The starting design is a helical minibinder of 76 residues that lies against an SMI1/KNR4 family protein from Eubacteriales.

Target: MSELKIYFNKLIKKYDCNVTFCAEEISDKQLKKVPFIMHDFYKMISKAELPFGIIFPLDIALEVSEKEPFIHNWFVFGQDNYFSFWLCSYSPDSEGLSFTAWDHDSGSEIGEASDKDIISFLKYEEEWAENDI

Starting design: MSFFRFSKYFPSFEDFLYKKMKRLLRRYLRKQGVDEDEVKRILASEELNERLREAARQNGGDGIFDIAVRILKEVQ

This is the structural model for those sequences.
């Protein structure tokens, strides 16, 4: 079982949250618009409603990603409960970091990625949501 | 997430703003290169959290990042 499926099964068990595992084929045209690092993600996860945010269905993710300030640079795959967007860069930096979050309230600059893979990113978001008092 | 779960996390707009300012500061500090243990220490400060709650009570949501960063700098 992939590390990704193991993590999402743990989230379902821990939080009783809604995760859709969809085996529907994703067209090659759609995949070309998705960062390579997220291809296996969307082949496994159709959408999710987590206690700390949502994972967009791919068609919504692609639509949001075409808007400013994301267009050409960031793939938007979700949003937290405070309306910050979850982002994956199309161009990993020299340290291999690709994932971050951005909120329009913090200004127009998205800045640099903070996490190397989606599981590390989501675990960090989960940890902070648990400590959010 | 259902509506029921959303309202469980945000009993008031003030509570939402307070928590949002803390999350914005978390990301600000991380992007400034502050290590995770220090981020947790800074955001656990009672003085910081009291001032963020006061700001949340007095504010309608405009410029909350700039307000949060100012408070952070004043406390440190």
């Amino acid at each position: 079982m992939s590390e990704l499926k193991i993590y999402f099964n743990k989230l379902i068990k821990k939080y009783d949250c809604n995760v859709t595992f969809c085996a529907e084929e994703i067209s090659d045209k759609q995949l070309k618009k998705v960062p390579f690092i997220m291809h296996d993600f969307y082949k496994m996860i159709s959408k999710a409603e987590l206690p700390f945010g949502i994972i967009f269905p791919l068609d919504i993710a692609l639509e949001v990603s075409e808007k400013e300030p994301f267009i050409h640079n960031w793939f938007v795959f979700g949003q937290d409960n405070y309306f910050s967007f979850w982002l994956c860069s199309y161009s990993p930096d020299s340290e291999g970091l690709s994932f971050t979050a951005w909120d329009h309230d913090s200004g127009s600059e998205i800045g640099e990625a903070s996490d190397k893979d989606i599981i590390s990113f989501l675990k960090y978001e989960e940890e902070w949501a648990e400590n959010d008092i | 997430m259902s509506f029921f779960r959303f309202s469980k996390y945000f009993p008031s707009f003030e509570d939402f703003l307070y928590k949002k300012m803390k999350r914005l500061l978390r990301r600000y500090l991380r992007k400034q290169g502050v290590d995770e243990d220090e981020v947790k220490r800074i955001l656990a400060s009672e003085e910081l959290n009291e001032r963020l709650r006061e700001a949340a009570r007095q504010n309608g949501g405009d410029g909350i990042f700039d307000i949060a960063v100012r408070i952070l700098k004043e406390v440190q």

The binder's second helix presents Lys20, Arg23, Arg26, Arg27 and Arg30 to an acidic surface. Its Phe10 and Phe16 rest against the target's Tyr82, and its third helix covers the target's Trp128. All structures here are models, and all binding outcomes are predictions drawn from them. Each mutant is built on the best design so far, the incumbent, and compared with it.

With Phe10 to Tyr, Phe16 to Ser, Glu36 to Asp and Ile64 to Thr, the predicted interaction suffers greatly. Positions 10 and 16 both leave the target's Tyr82, Asp36 loses the hydrogen bond to the target's Tyr124, and the binder shifts. Lost aromatic packing is a plausible cause, though not an isolated one.

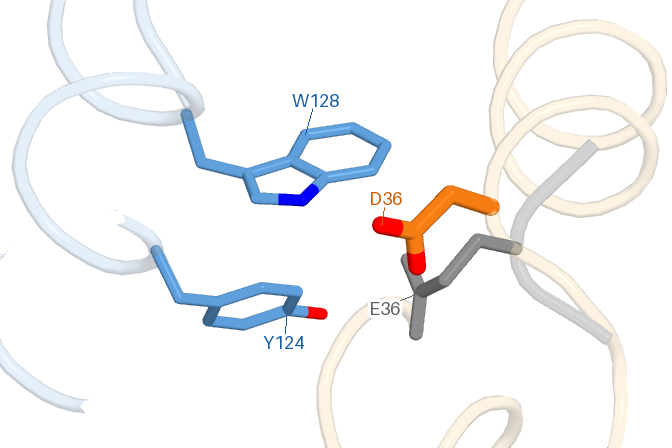
Glu36 to Asp near the target's Tyr124 and Trp128, with the old side chain gray, the new one orange and target residues blue. Throughout, dashed lines are the polar contacts of just the one model drawn; the text follows the consensus of the predictions, so the two can differ.

For predicted binding, Tyr9 to Glu, Lys20 to Ser and Arg23 to Gln are together detrimental. The binder shifts, and its neutral replacements forfeit salt bridges to the target, from position 20 to Asp103 and Asp105 and from position 23 to Asp80 and Glu125.

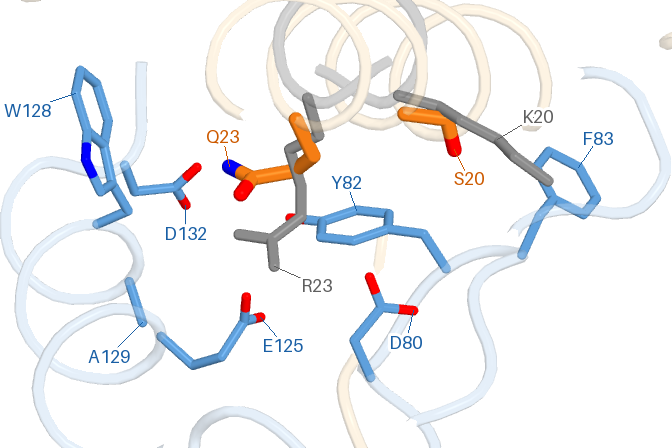
Arg23 to Gln and Lys20 to Ser, with the target's Asp80, Tyr82, Phe83 and Glu125.

Arg26 to Gln improves predicted binding, and this mutant becomes the incumbent. Glutamine gives up a salt bridge to the target's Glu125 but hydrogen-bonds to its Tyr124 and stays against its Trp128, which the binder's Arg23 now also touches. With Arg23 and Arg27 already serving Glu125, a neutral polar group may fit better than another charge.

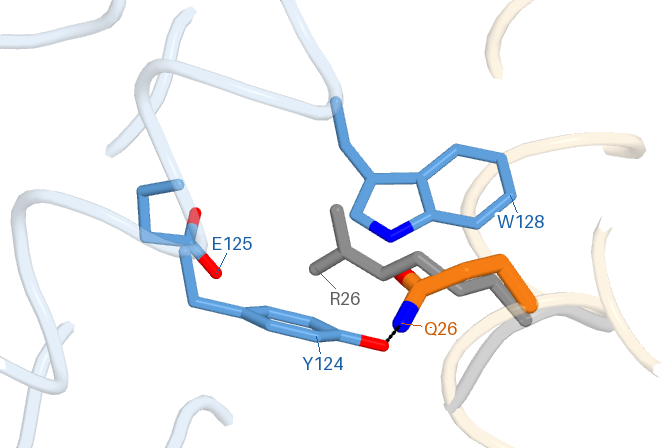
Arg26 to Gln among the target's Tyr124, Glu125 and Trp128.

Carrying Lys19 to Arg, Arg23 to Asn, Leu24 to Arg and Arg30 to Gln, the binder is expected to hold far more weakly than the incumbent. The model cannot place it reliably, so new contacts cannot be read. The replaced arginines had paired with the target's Glu125 and Asp115.

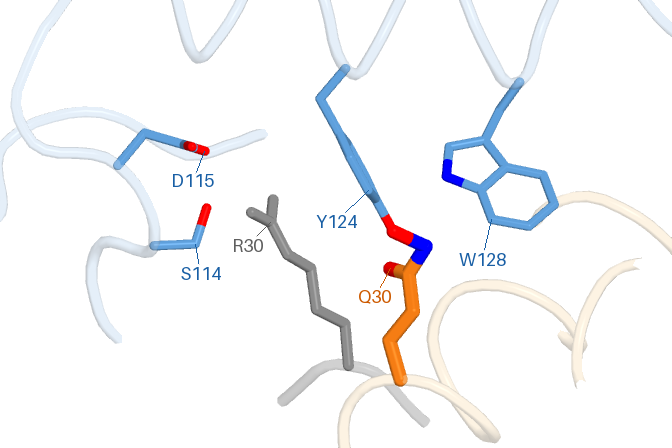
Arg30 to Gln, with the target's Ser114, Asp115 and Tyr124.

For Phe10 to Ile, Leu24 to Asn, Lys40 to Met and Ile64 to His, the prediction flags a large loss of affinity. Ile10 leaves the target's Asn81 and Tyr82, and Met40 still touches its Trp128 but cannot pair with its Glu127. New hydrogen bonds to the target's Asp103 and Asp105 apparently fail to compensate.

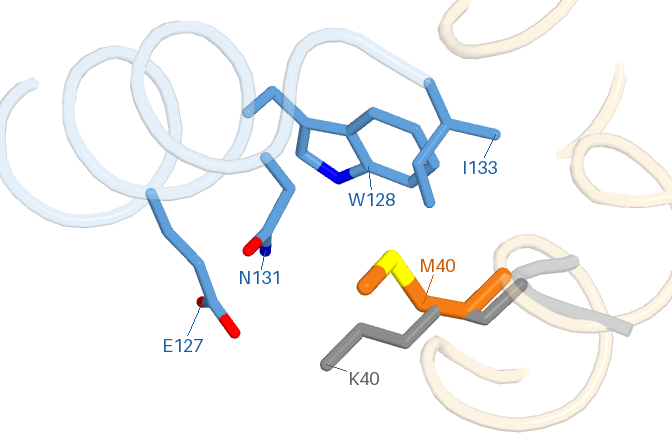
Lys40 to Met beside the target's Glu127 and Trp128.

With Lys40 to Asp alone, the modeled interaction suffers severely. The salt bridge to the target's Glu127 disappears, the short side chain only grazes its Trp128, and the binder's Val39 loses that ring too. This site appears to need length and positive charge, and aspartate has neither.

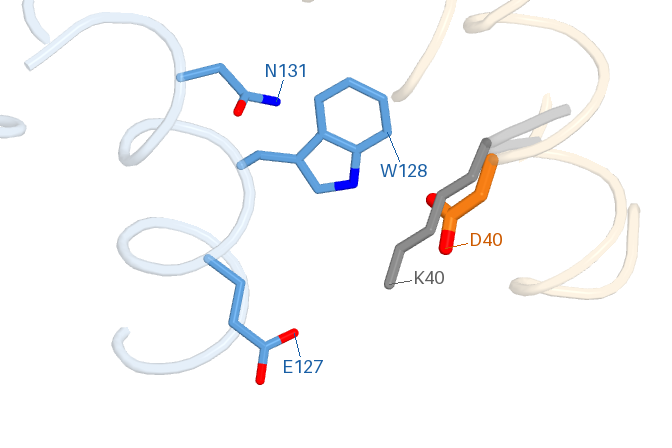
Lys40 to Asp beside the target's Glu127 and Trp128.

The combination of Arg5 to Trp, Arg23 to His, Arg30 to Tyr and Ile64 to Ala is predicted to be highly detrimental. Trp5 trades hydrogen bonds for contact with the target's Gly53 and Ile54. His23 and Tyr30 make hydrogen bonds where the arginines made salt bridges, probably a poor exchange on an acidic surface.

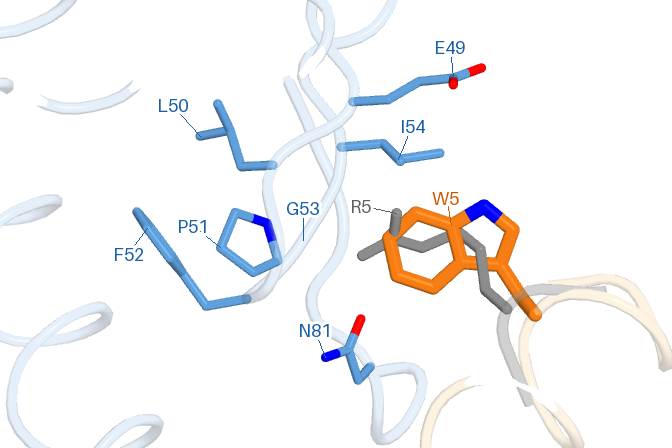
Arg5 to Trp, with the target's Leu50, Gly53, Ile54 and Asn81.

Arg5 to Gln, Leu24 to Phe, Arg27 to Glu and Phe65 to Met sharply weaken computed binding. Arg27 had bridged the target's Asp80 and Glu125 and hydrogen-bonded to its Ser84. Glutamate, which those acids should repel, lies instead by the target's Ser106 as the binder shifts, and Gln5 finds no lasting partner.

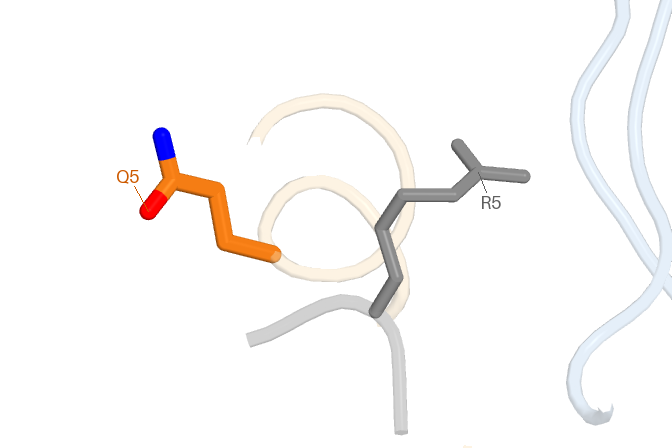
Arg5 to Gln, with the old binder laid onto the new pose and no target residue near enough to draw.

Carrying Arg23 to Met, the binder forms a weaker predicted interaction than the incumbent. Methionine retains contact with the target's Tyr82 but loses its Trp128 and the salt bridge to its Glu125, which probably explains the cost in this background.

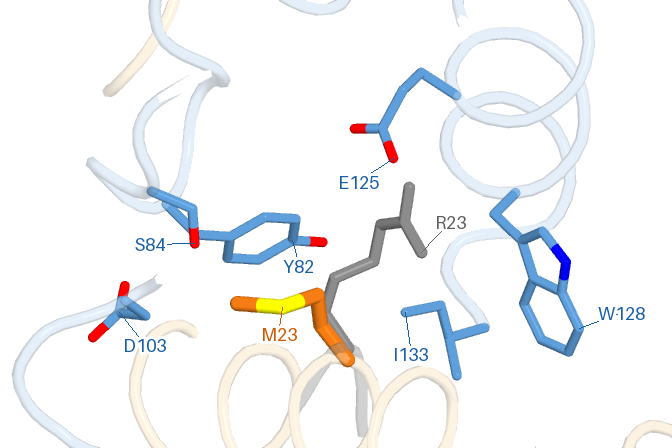
Arg23 to Met, with the target's Tyr82, Glu125 and Trp128.

For Ser2 to Asp, Val39 to Lys and Lys40 to Arg, the model signals a gain in affinity, and all three pass into the new incumbent. Lys39 adds a hydrogen bond to the target's Tyr124 while still touching its Trp128, and Arg40 keeps the salt bridge to its Glu127 while lying closely against that residue. Asp2 has no lasting partner, so the third helix is the likelier source of the gain.

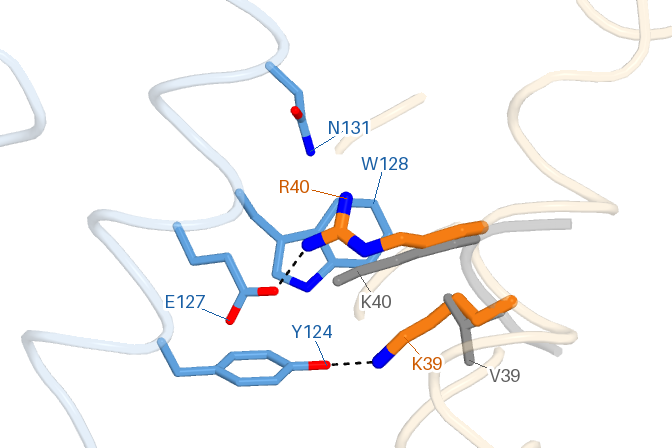
Lys40 to Arg and Val39 to Lys, with the target's Tyr124, Glu127 and Trp128.

With Phe4 to Met, Lys19 to Gln, Arg30 to Ser and Phe65 to Ile, the predicted interaction suffers heavily. The clearest change is at position 30, where arginine had hydrogen-bonded to the target's Ser114 and paired with its Asp115. The much shorter serine merely brushes the target's Tyr124.

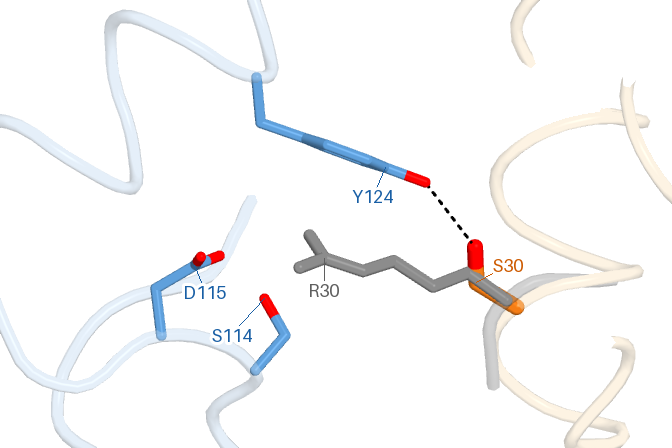
Arg30 to Ser, with the target's Ser114, Asp115 and Tyr124.

In the model, Arg5 to Glu, Lys19 to Leu, Arg40 to Val and Phe65 to Arg are very detrimental to binding. Leu19 and Arg65 keep their predecessors' partners, but Val40 loses the target's Glu127. The binder also becomes less positive overall, which may count against it on this surface.

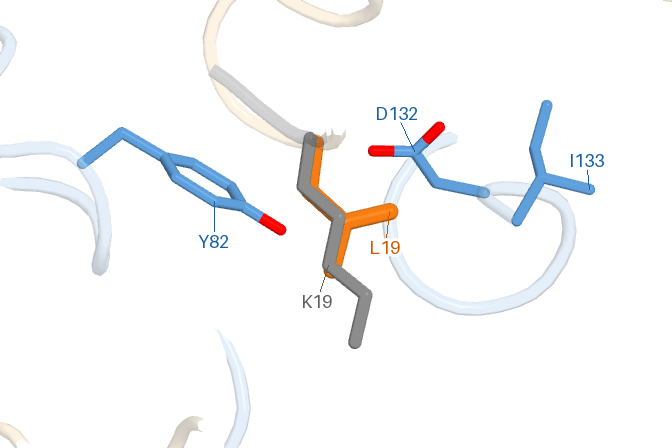
Lys19 to Leu near the target's Tyr82 and Asp132.

Phe3 to Leu, Lys19 to Pro and Arg27 to Asn greatly weaken predicted binding. Asn27 reaches the backbone of the target's Ala101 but abandons its Asp80, Ser84 and Glu125. Pro19 still touches the target's Tyr82, though proline may strain the binder's helix.

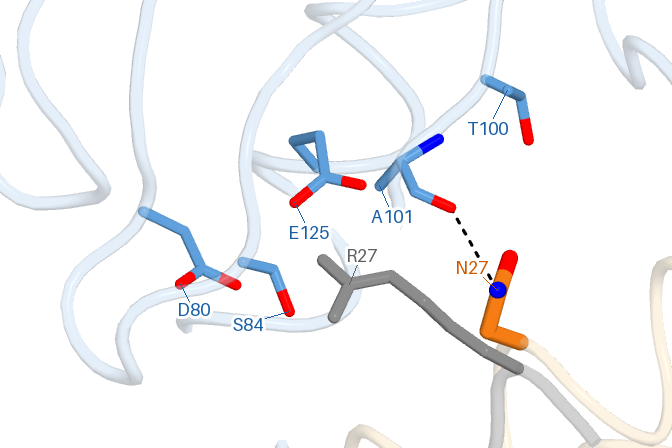
Arg27 to Asn, with the target's Asp80, Ser84, Ala101 and Glu125.

Carrying Tyr9 to His, the binder is predicted to roughly match the incumbent, which stays. Histidine meets the target's Pro51 and hydrogen-bonds to its Asn81, where tyrosine had no lasting contact. Added contacts need not mean added affinity.

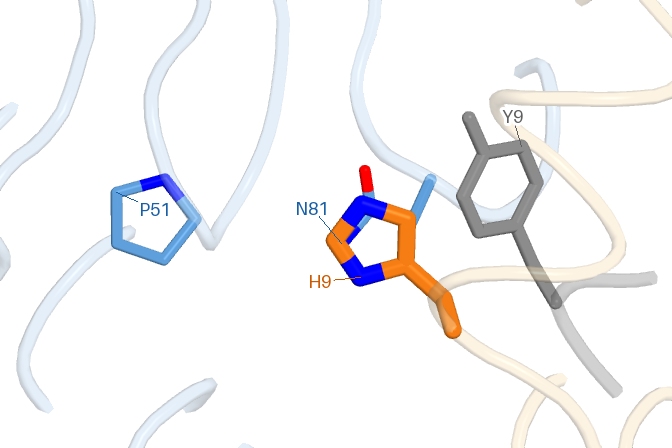
Tyr9 to His beside the target's Pro51 and Asn81.

For Phe4 to Met, Leu24 to Asp and Glu36 to Asp, the prediction points to a loss of affinity. Asp24 brings negative charge close to the target's Asp103 and Asp105, and the binder's Lys20 loses its salt bridge to the latter. Asp36 preserves the hydrogen bond to the target's Tyr124, making repulsion at position 24 the likelier cause.

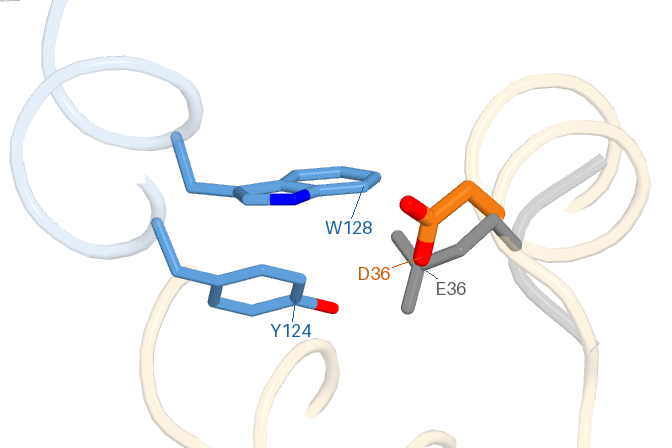
Glu36 to Asp, with the target's Tyr124 and Trp128.

With Met1 to Phe, Tyr9 to His, Lys22 to Arg and Arg23 to Met, the predicted interaction benefits, and this mutant becomes the incumbent. Arg22 forms a new salt bridge to the target's Asp132, His9 bonds to its Asn81, and Phe1 only skims its Phe83. Met23 was costly alone, but the arginine it replaces here no longer shows the bridge to the target's Glu125, so there may be less to lose. No single substitution can be credited.

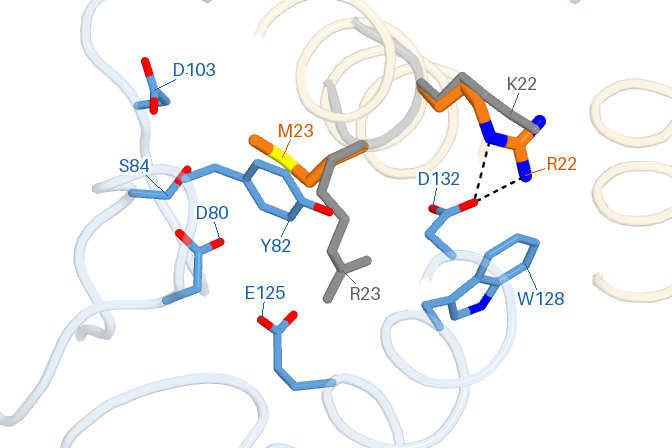
Arg23 to Met and Lys22 to Arg, with the target's Tyr82, Glu125, Trp128 and Asp132.

This mutant is the best design overall, with a confidently modeled interface and far better predicted binding than the start.

Final design: FDFFRFSKHFPSFEDFLYKKMRMLLQRYLRKQGVDEDEKRRILASEELNERLREAARQNGGDGIFDIAVRILKEVQ

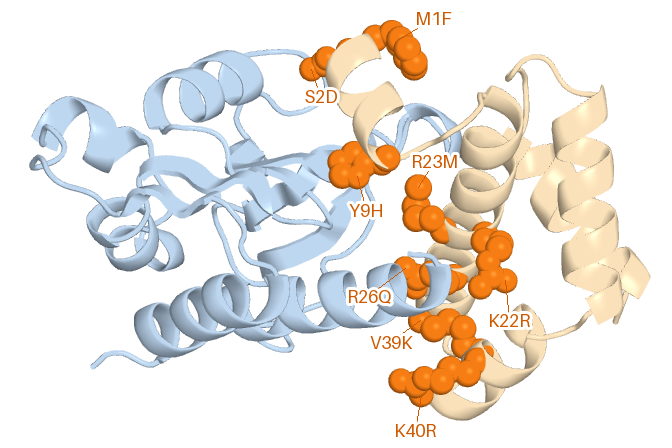
The final complex, with the target pale blue, the binder pale orange and side chains that differ from the start as orange spheres.

The predictions favor long, positive side chains aimed at the target's acids: binder Lys20 at Asp103 and Asp105, Arg27 at Asp80 and Glu125, Arg30 at Asp115, Arg40 at Glu127, and perhaps Arg22 at Asp132. They also favor covering the target's aromatic rings, with binder Phe10 and Phe16 on Tyr82, and Gln26, Lys39 and Leu43 on Trp128, while binder Glu36 and Lys39 hydrogen-bond to the target's Tyr124. Positive charge is not needed everywhere, since position 26 does better with glutamine and position 23 accepts methionine in the right company. The predictions disfavor acids at binder positions 24, 27 and 40, short side chains at 27, 30 and 40, and loss of the phenylalanines at 10 and 16. Of these warnings, only aspartate at 40 rests on a single substitution, and the others are inferred from combinations.